# Mutating a minibinder against ribosomal protein bS6

The target is bS6, a protein of the small ribosomal subunit of *Clostridioides difficile*.

Target sequence: MRNYELVYVVKPNSDEEVREAILNKVKEVVATDGEIVKVDTWGTKKLAYPIAKFTEGFYVLVNFKSAVDVPKEIDRNLKINENVIRHMIVVA

The site is a β-sheet face and a neighboring loop, met by a 93-residue helical minibinder.

Starting binder: GPPKSAEEALANLHRIADILKNMPLTRAEVRGLRKIVEEHRAFYFRFAGRDPAAISEEERAMILKLQDALQTVAMLLPLAETRAIERERAANQ

Backbone model:
């Protein structure tokens, strides 16, 4: 079990249901072989430069611990989500 | 200080990303790095904001690398800040 930190950025025009679905999917994947430590919703922040004409994004931090394959599965799920502009997973 | 070239800016941003990701930083150190990142973002806008006709293909490739590096440090800065705050609180308990 290792500690990880996930930051992901959601389109600023996404509604609450979209945001909840993304977070729930992350929680679901972590639960397969790990546990959530903390979820911190940082809210809307400006991007360093526009992405697909968005100048802002909705930032979420997820601290979790899990087996080493869980971050790979999270990465796969977030890459295909059209509402996720960017994400990054780092070892804590 | 501000970078003197795009290559220096890219190298500096990569080094800053490594520091933010891997080193235990104080809140003051994170603020210092944030200021340096802002200097490099300002350089980027001057570099990328030139006449498109005067920007070579090699420079366009560099613009994309700088964009990616800036976005990476932009995501890492609040993460490093959160880590620093948590470390400070733990030390004060």
């Amino acid at each position: 079990m290792r500690n990880y930190e996930l930051v992901y950025v959601v389109k600023p025009n996404s509604d609450e249901e979209v945001r909840e679905a993304i977070l729930n999917k992350v929680k679901e994947v972590v639960a397969t072989d790990g546990e959530i430590v903390k979820v911190d919703t940082w809210g809307t922040k400006k991007l360093a430069y526009p992405i697909a004409k968005f100048t802002e994004g909705f930032y979420v931090l997820v601290n979790f611990k899990s087996a080493v394959d869980v971050p790979k599965e999270i990465d796969r799920n977030l890459k295909i989500n059209e509402n996720v502009i960017r994400h990054m997973i780092v070892v804590a | 200080g501000p970078p003197k070239s795009a290559e220096e800016a890219l190298a500096n941003l990569h080094r800053i990303a490594d520091i933010l990701k891997n080193m235990p930083l104080t809140r003051a150190e994170v603020r210092g790095l944030r200021k340096i990142v802002e200097e490099h973002r300002a350089f980027y806008f001057r570099f990328a904001g030139r006449d498109p006709a005067a920007i070579s293909e090699e420079e366009r490739a560099m613009i994309l690398k700088l964009q990616d590096a800036l976005q990476t440090v932009a995501m890492l800065l609040p993460l490093a800040e959160t880590r620093a705050i948590e470390r400070e609180r733990a030390a004060n308990q």

The target's strands present nonpolar Val7, Trp42 and Met88 alongside charged Glu5, Lys38 and Arg86, while its loop carries Leu47 through Pro50. All structures and outcomes here come from computational prediction, and none is measured. Each mutant is compared with the template, the best binder so far, from which it is made.

## 1. Leu79Arg

Q: Does Leu79Arg push the binder's predicted affinity up or down?

A: Down. Leu79, on binder helix 3, rests against target Glu5. Arginine could in principle pair with that acid, but the mutant has no reliable pose. The position may need a nonpolar side chain despite the nearby charge. Leucine stays.

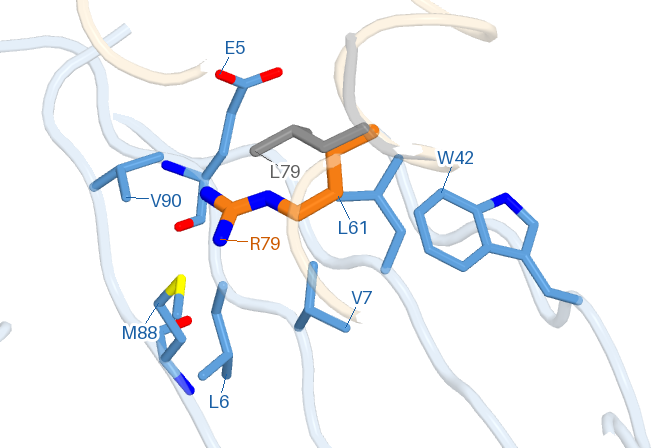
Leu79Arg overlaid on the template pose near target Glu5, Val7 and Leu61, with the old side chain gray, the new one orange and target residues blue. These views use one predicted model apiece and draw its polar contacts as dashes; the discussion ignores those that don't recur across predictions.

## 2. Gln67Phe

Q: After Gln67Phe, is the binder expected to bind more or less avidly?

A: Less avidly, it seems. Gln67, on binder helix 3, lies against target Tyr49. Aromatic rings can stack, yet this mutant cannot be placed with confidence. Phenylalanine may be too bulky or too nonpolar here, and the template stands.

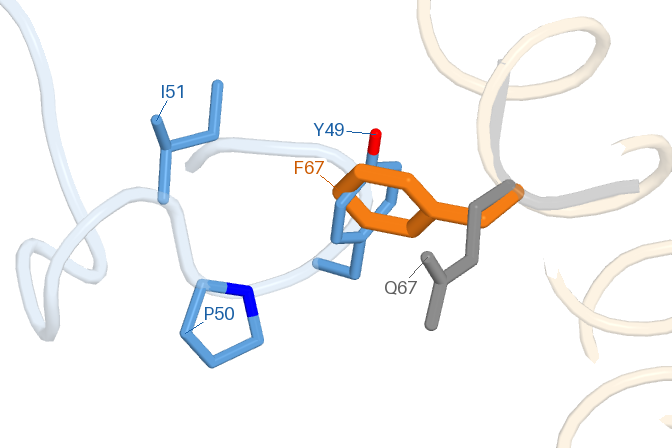
Gln67Phe overlaid on the template pose beside target Tyr49, Pro50 and Ile51.

## 3. Leu79Lys

Q: Could you say whether, after Leu79Lys, the binder is predicted to attach better than before?

A: No, it is predicted to attach less well. Leucine's contact with target Glu5 gives way to an uncertain pose, as with arginine. A possible salt bridge apparently does not repay the loss of nonpolar packing, so leucine remains.

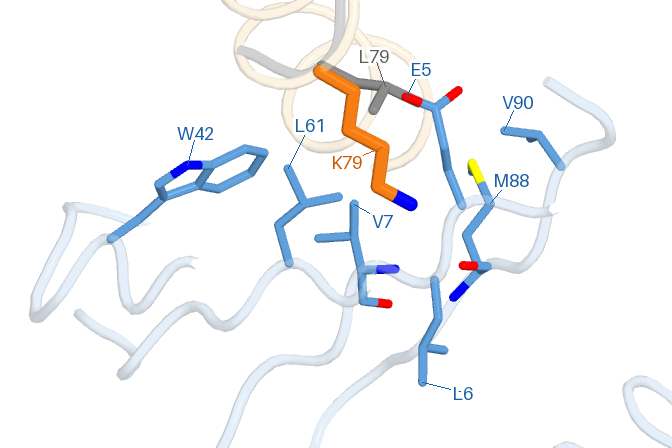
Leu79Lys overlaid on the template pose near target Glu5, Val7 and Leu61.

## 4. Met75Phe

Q: I'd welcome your opinion: does Met75Phe move the computed affinity up or down?

A: Down. Met75, on binder helix 3, nestles among target Val7, Arg86, His87 and Met88. The mutant yields no trustworthy pose, perhaps because a rigid ring cannot follow a surface that flexible methionine can. Methionine is kept.

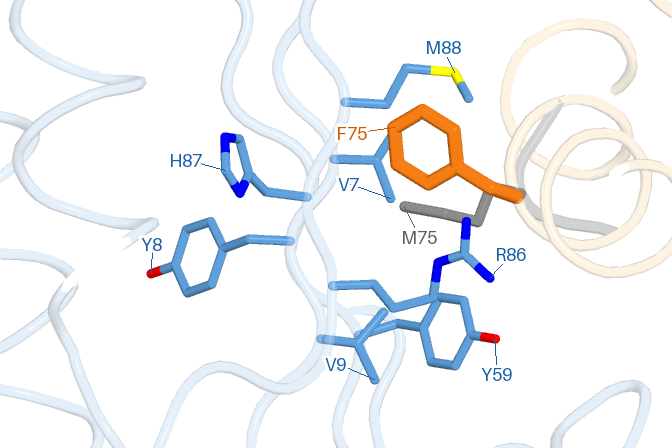
Met75Phe overlaid on the template pose among target Val7, Arg86, His87 and Met88.

## 5. Ala74His

Q: After Ala74His, does the modelled binder hold the target more or less avidly?

A: More avidly, it seems. Ala74, on binder helix 3, only grazes target Ala48. Histidine reaches target Leu47 and Ala48 and hydrogen-bonds to the backbone of target Lys46. Binder Gln71 also gains a hydrogen bond to target Tyr59. The larger, polar side chain probably fills a gap while satisfying an exposed backbone group. This mutant becomes the template.

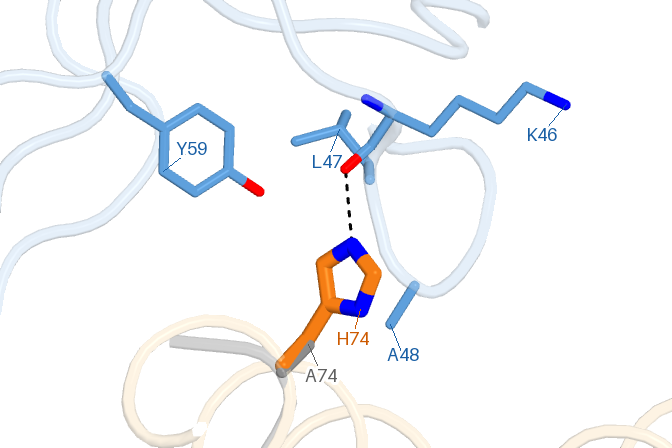
Ala74His beside target Lys46, Leu47, Ala48 and Tyr59.

## 6. Gln67Ile

Q: With Gln67Ile, is the binder expected to attach better than before?

A: No, it is expected to attach far less well. Glutamine leans on target Tyr49, whereas the isoleucine mutant has no dependable placement. Together with phenylalanine, this suggests that the position suits a flexible, polar side chain better than a hydrophobic one. Glutamine stays.

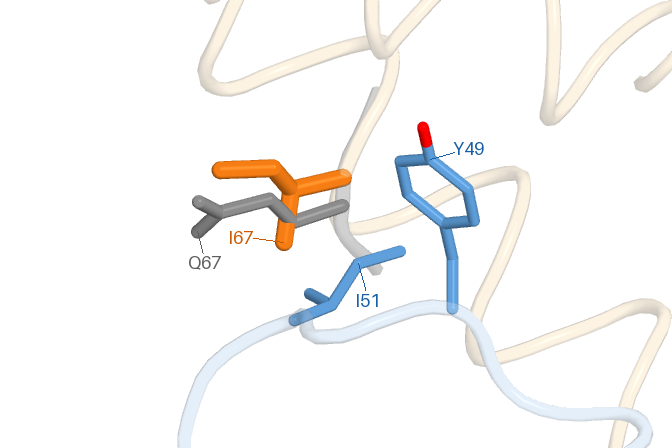
Gln67Ile near target Tyr49 and Ile51.

## 7. Arg41Phe

Q: Does Arg41Phe send the predicted affinity up or down?

A: Down. Arg41, on binder helix 2, touches target Ala48 and hydrogen-bonds to its backbone. Phenylalanine keeps the contact but cannot make the bond, a likely cause of the decline. Elsewhere, binder Asp68 gains a salt bridge with target Arg86, while binder Gln71 loses its bond to target Tyr59 and binder Met75 leaves target Val9. The mutation is dropped.

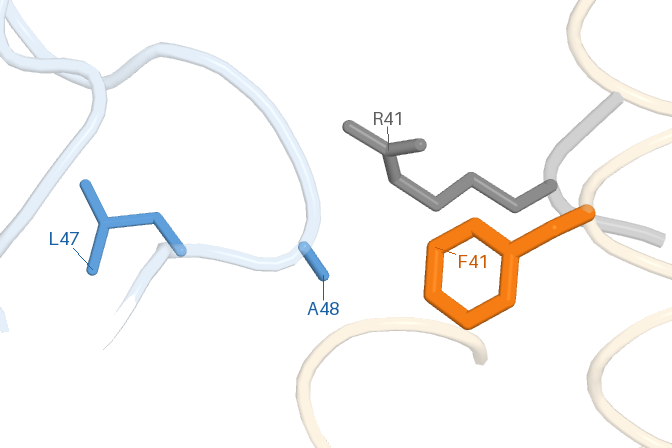
Arg41Phe beside target Leu47 and Ala48.

## 8. Leu76Met

Q: After Leu76Met, is the binder predicted to bind more or less avidly?

A: Less avidly, it seems. Either side chain at this helix 3 position meets target Met88, but binder Gln71 loses its packing against target Ala48, and binder Met75 against target Val9. Leucine's shape may seat the helix better, and it is retained.

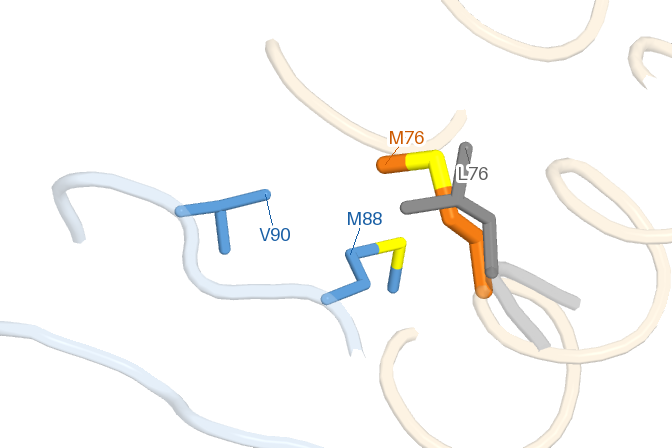
Leu76Met beside target Met88 and Val90.

## 9. Leu76Glu

Q: Could you say whether Leu76Glu makes the modelled binder attach better?

A: No, modelled attachment is far poorer. Leucine covers target Met88, while glutamate leaves the pose unresolved. Pressing a charge against this nonpolar patch would strip away its water without supplying a partner, a plausible penalty. The template is unchanged.

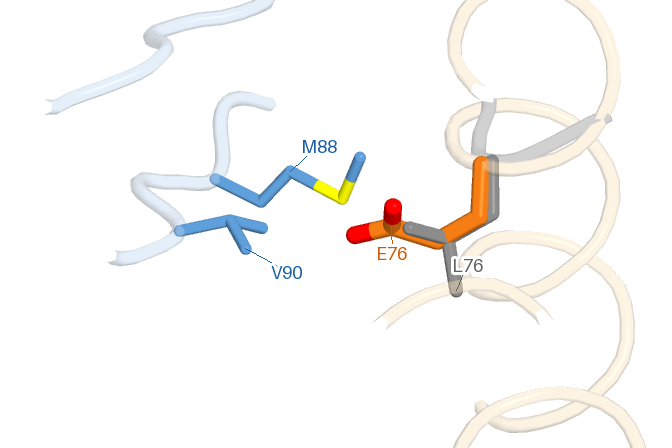
Leu76Glu overlaid on the template pose near target Met88 and Val90.

## 10. Arg41Trp

Q: In your opinion, does Arg41Trp push the computed affinity up or down?

A: Far down. Tryptophan still touches target Ala48, but the backbone hydrogen bond disappears, as does binder Met75's contact with target Val9. As with phenylalanine, aromatic surface seems a poor substitute for that bond, and the extra bulk may add to the cost. Arginine stays.

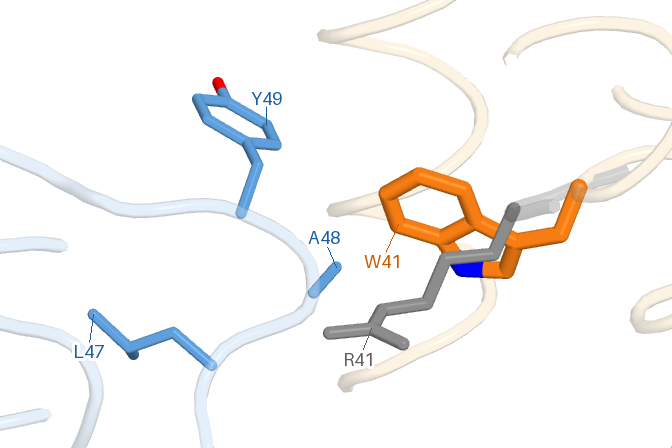
Arg41Trp beside target Leu47, Ala48 and Tyr49.

## 11. Pro78Met

Q: After Pro78Met, is the binder expected to bind more or less avidly?

A: Far more avidly, it seems. Pro78, on binder helix 3, touches target Trp42, and methionine extends to target Tyr59 as well. That tyrosine also gains a hydrogen bond with binder His74 and contact with binder Met75, which lets go of target Val9 and His87. A long, pliable side chain probably covers the aromatic patch better, and removing proline may also relax the helix. This mutant, which retains Ala74His, becomes the template.

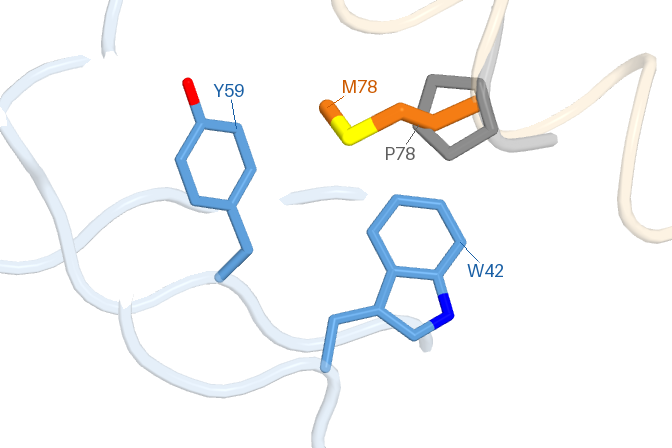
Pro78Met beside target Trp42 and Tyr59.

## 12. Ile55Leu

Q: With Ile55Leu, is the binder predicted to attach better than before?

A: No, about as before. The position lies in a binder loop, where neither side chain makes lasting contact with the target. Binder Gln71 picks up a contact with target Ile51, without evident benefit. The template keeps isoleucine.

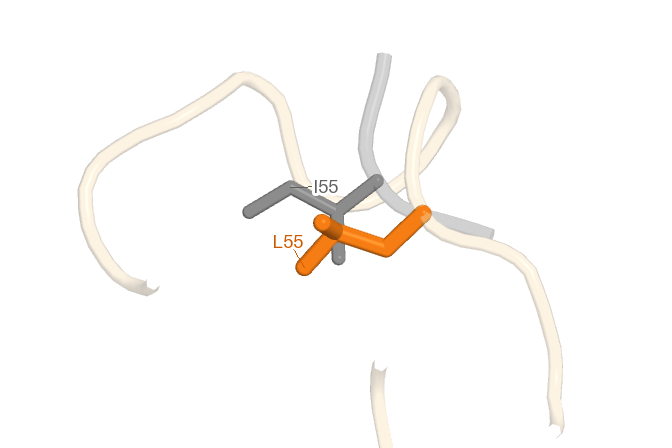
Ile55Leu, with no target residue near enough to be drawn.

## 13. Arg41Gln

Q: Does Arg41Gln move the predicted affinity up or down?

A: Neither direction, it seems. Glutamine gives up packing against target Ala48 but preserves the hydrogen bond to its backbone. Binder Met75 meanwhile trades target Tyr59 for Val9 and His87. Set beside the aromatic mutants, this suggests that the bond matters more than arginine's charge. With nothing gained, arginine remains.

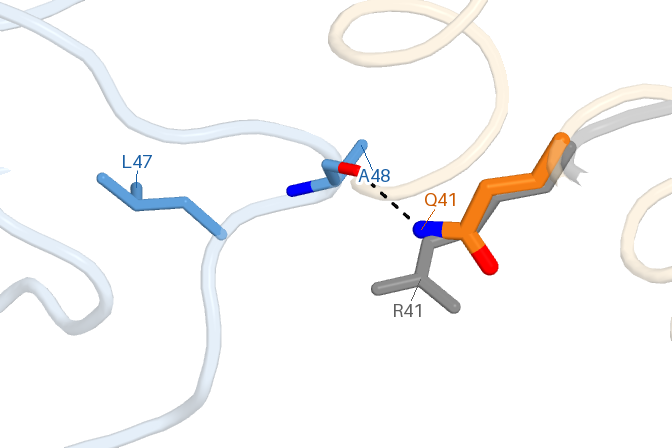
Arg41Gln beside target Leu47 and Ala48.

## 14. His74Asn

Q: After His74Asn, does the modelled binder bind more or less avidly?

A: Apparently neither; predicted binding looks unchanged. Asparagine loses target Leu47 but still touches target Ala48 and hydrogen-bonds to the target's Lys46 backbone and Tyr59. Binder Met75 swaps target Tyr59 for Arg86, and binder Met78 reaches target Lys45. Hydrogen bonding, which alanine's side chain cannot offer, seems more important than the ring. The template keeps histidine.

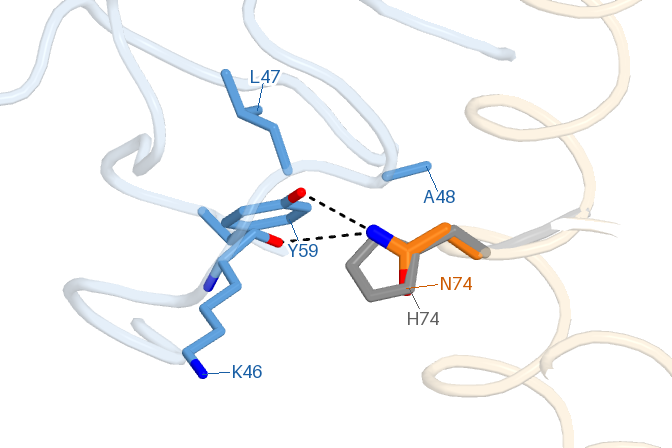
His74Asn beside target Lys46, Leu47, Ala48 and Tyr59.

## 15. Leu79Ile

Q: Could you say whether, after Leu79Ile, the binder is expected to attach better?

A: No, it is expected to attach less well. In this template leucine meets target Glu5 and Leu61, while isoleucine touches target Val7 instead. Binder His74 gains packing against target Tyr59, and binder Met75 shifts from that tyrosine to target Arg86. Being nonpolar is apparently not enough, since branching nearer the backbone changes the fit. Leucine stays.

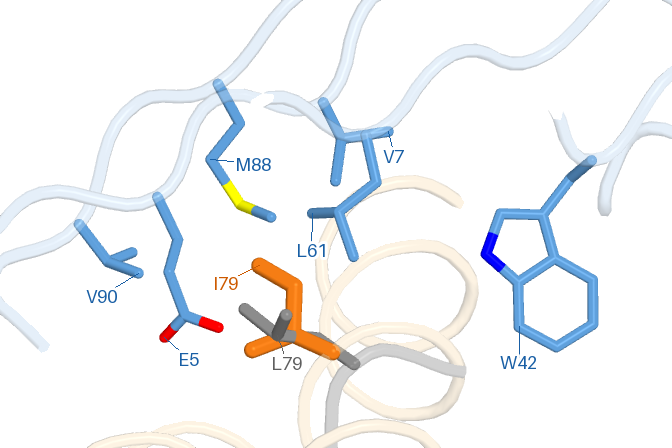
Leu79Ile among target Glu5, Val7, Trp42 and Leu61.

## 16. Arg89Glu

Q: I'd welcome your view: does Arg89Glu push the computed affinity up or down?

A: Neither direction, it seems. Near the end of binder helix 3, neither residue engages the target consistently, which probably explains why even a charge reversal is tolerated. The mutation is not carried forward.

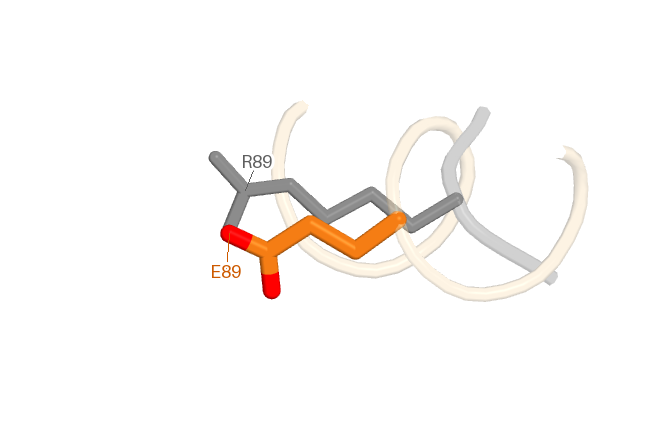
Arg89Glu, with no target residue close enough to be shown.

## 17. Leu76Asn

Q: After Leu76Asn, is the binder predicted to bind more or less avidly?

A: Less avidly, it seems. Asparagine still touches target Met88, but a polar amide is probably a poorer partner for it than leucine. Binder Met75 exchanges target Tyr59 for Arg86, and binder Leu79 gains target Trp42. With methionine and glutamate also disfavored, both shape and nonpolar character appear to count. Leucine is kept.

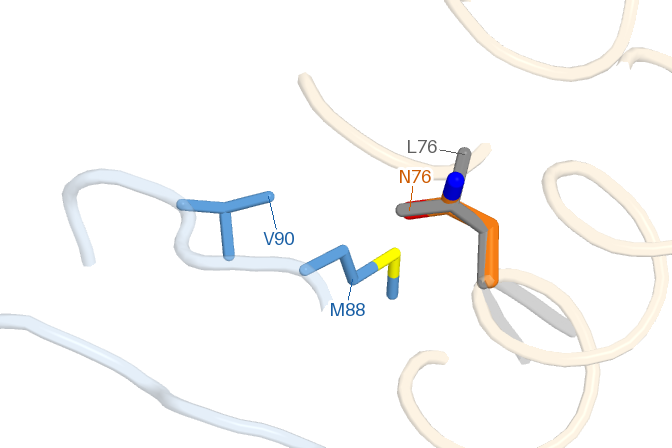
Leu76Asn beside target Met88 and Val90.

## What bS6 wants from a binder

The best design overall is Ala74His/Pro78Met, predicted to bind far better than the starting binder.

Final sequence: GPPKSAEEALANLHRIADILKNMPLTRAEVRGLRKIVEEHRAFYFRFAGRDPAAISEEERAMILKLQDALQTVHMLLMLAETRAIERERAANQ

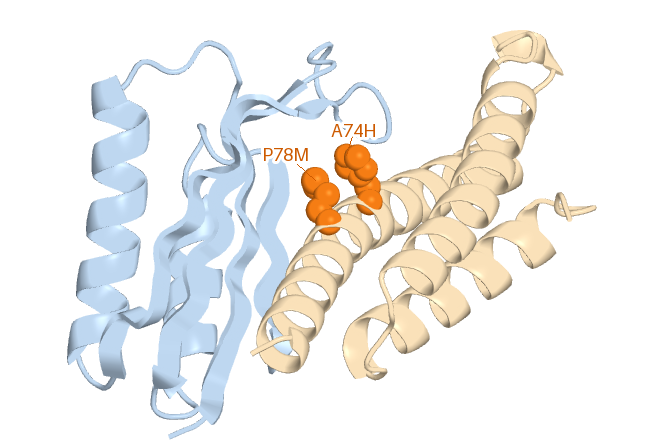
The whole final complex, with the target pale blue, the binder pale orange and the Ala74His/Pro78Met side chains as orange spheres.

The predictions favor a nonpolar core on binder helix 3, laid across the target's sheet. Flexible methionine suits position 78, over target Trp42 and Tyr59, and position 75, over target Val7, Tyr59 and Met88. Leucine is preferred at 76, against target Met88, and at 79, against target Glu5 and Leu61.

Along the target's loop, they favor polar side chains that reach the backbone: arginine or glutamine at binder position 41 for target Ala48, and histidine or asparagine at 74 for the adjoining target Lys46. Glutamine is preferred at binder position 67, beside target Tyr49.

In the final model, binder Gln71 also hydrogen-bonds to target Ala48 and Tyr59, binder Phe45 rests on target Tyr49 and Pro50, and binder Arg83 and Glu86 form salt bridges with target Glu5 and Lys38, respectively. No mutant tests their importance.

On the binder, the predictions argue against positive charge or isoleucine at 79, glutamate, asparagine or methionine at 76, aromatic rings at 41 and 75, and bulky hydrophobic residues at 67. The mutations at 55 and 89, outside the interface, make little predicted difference.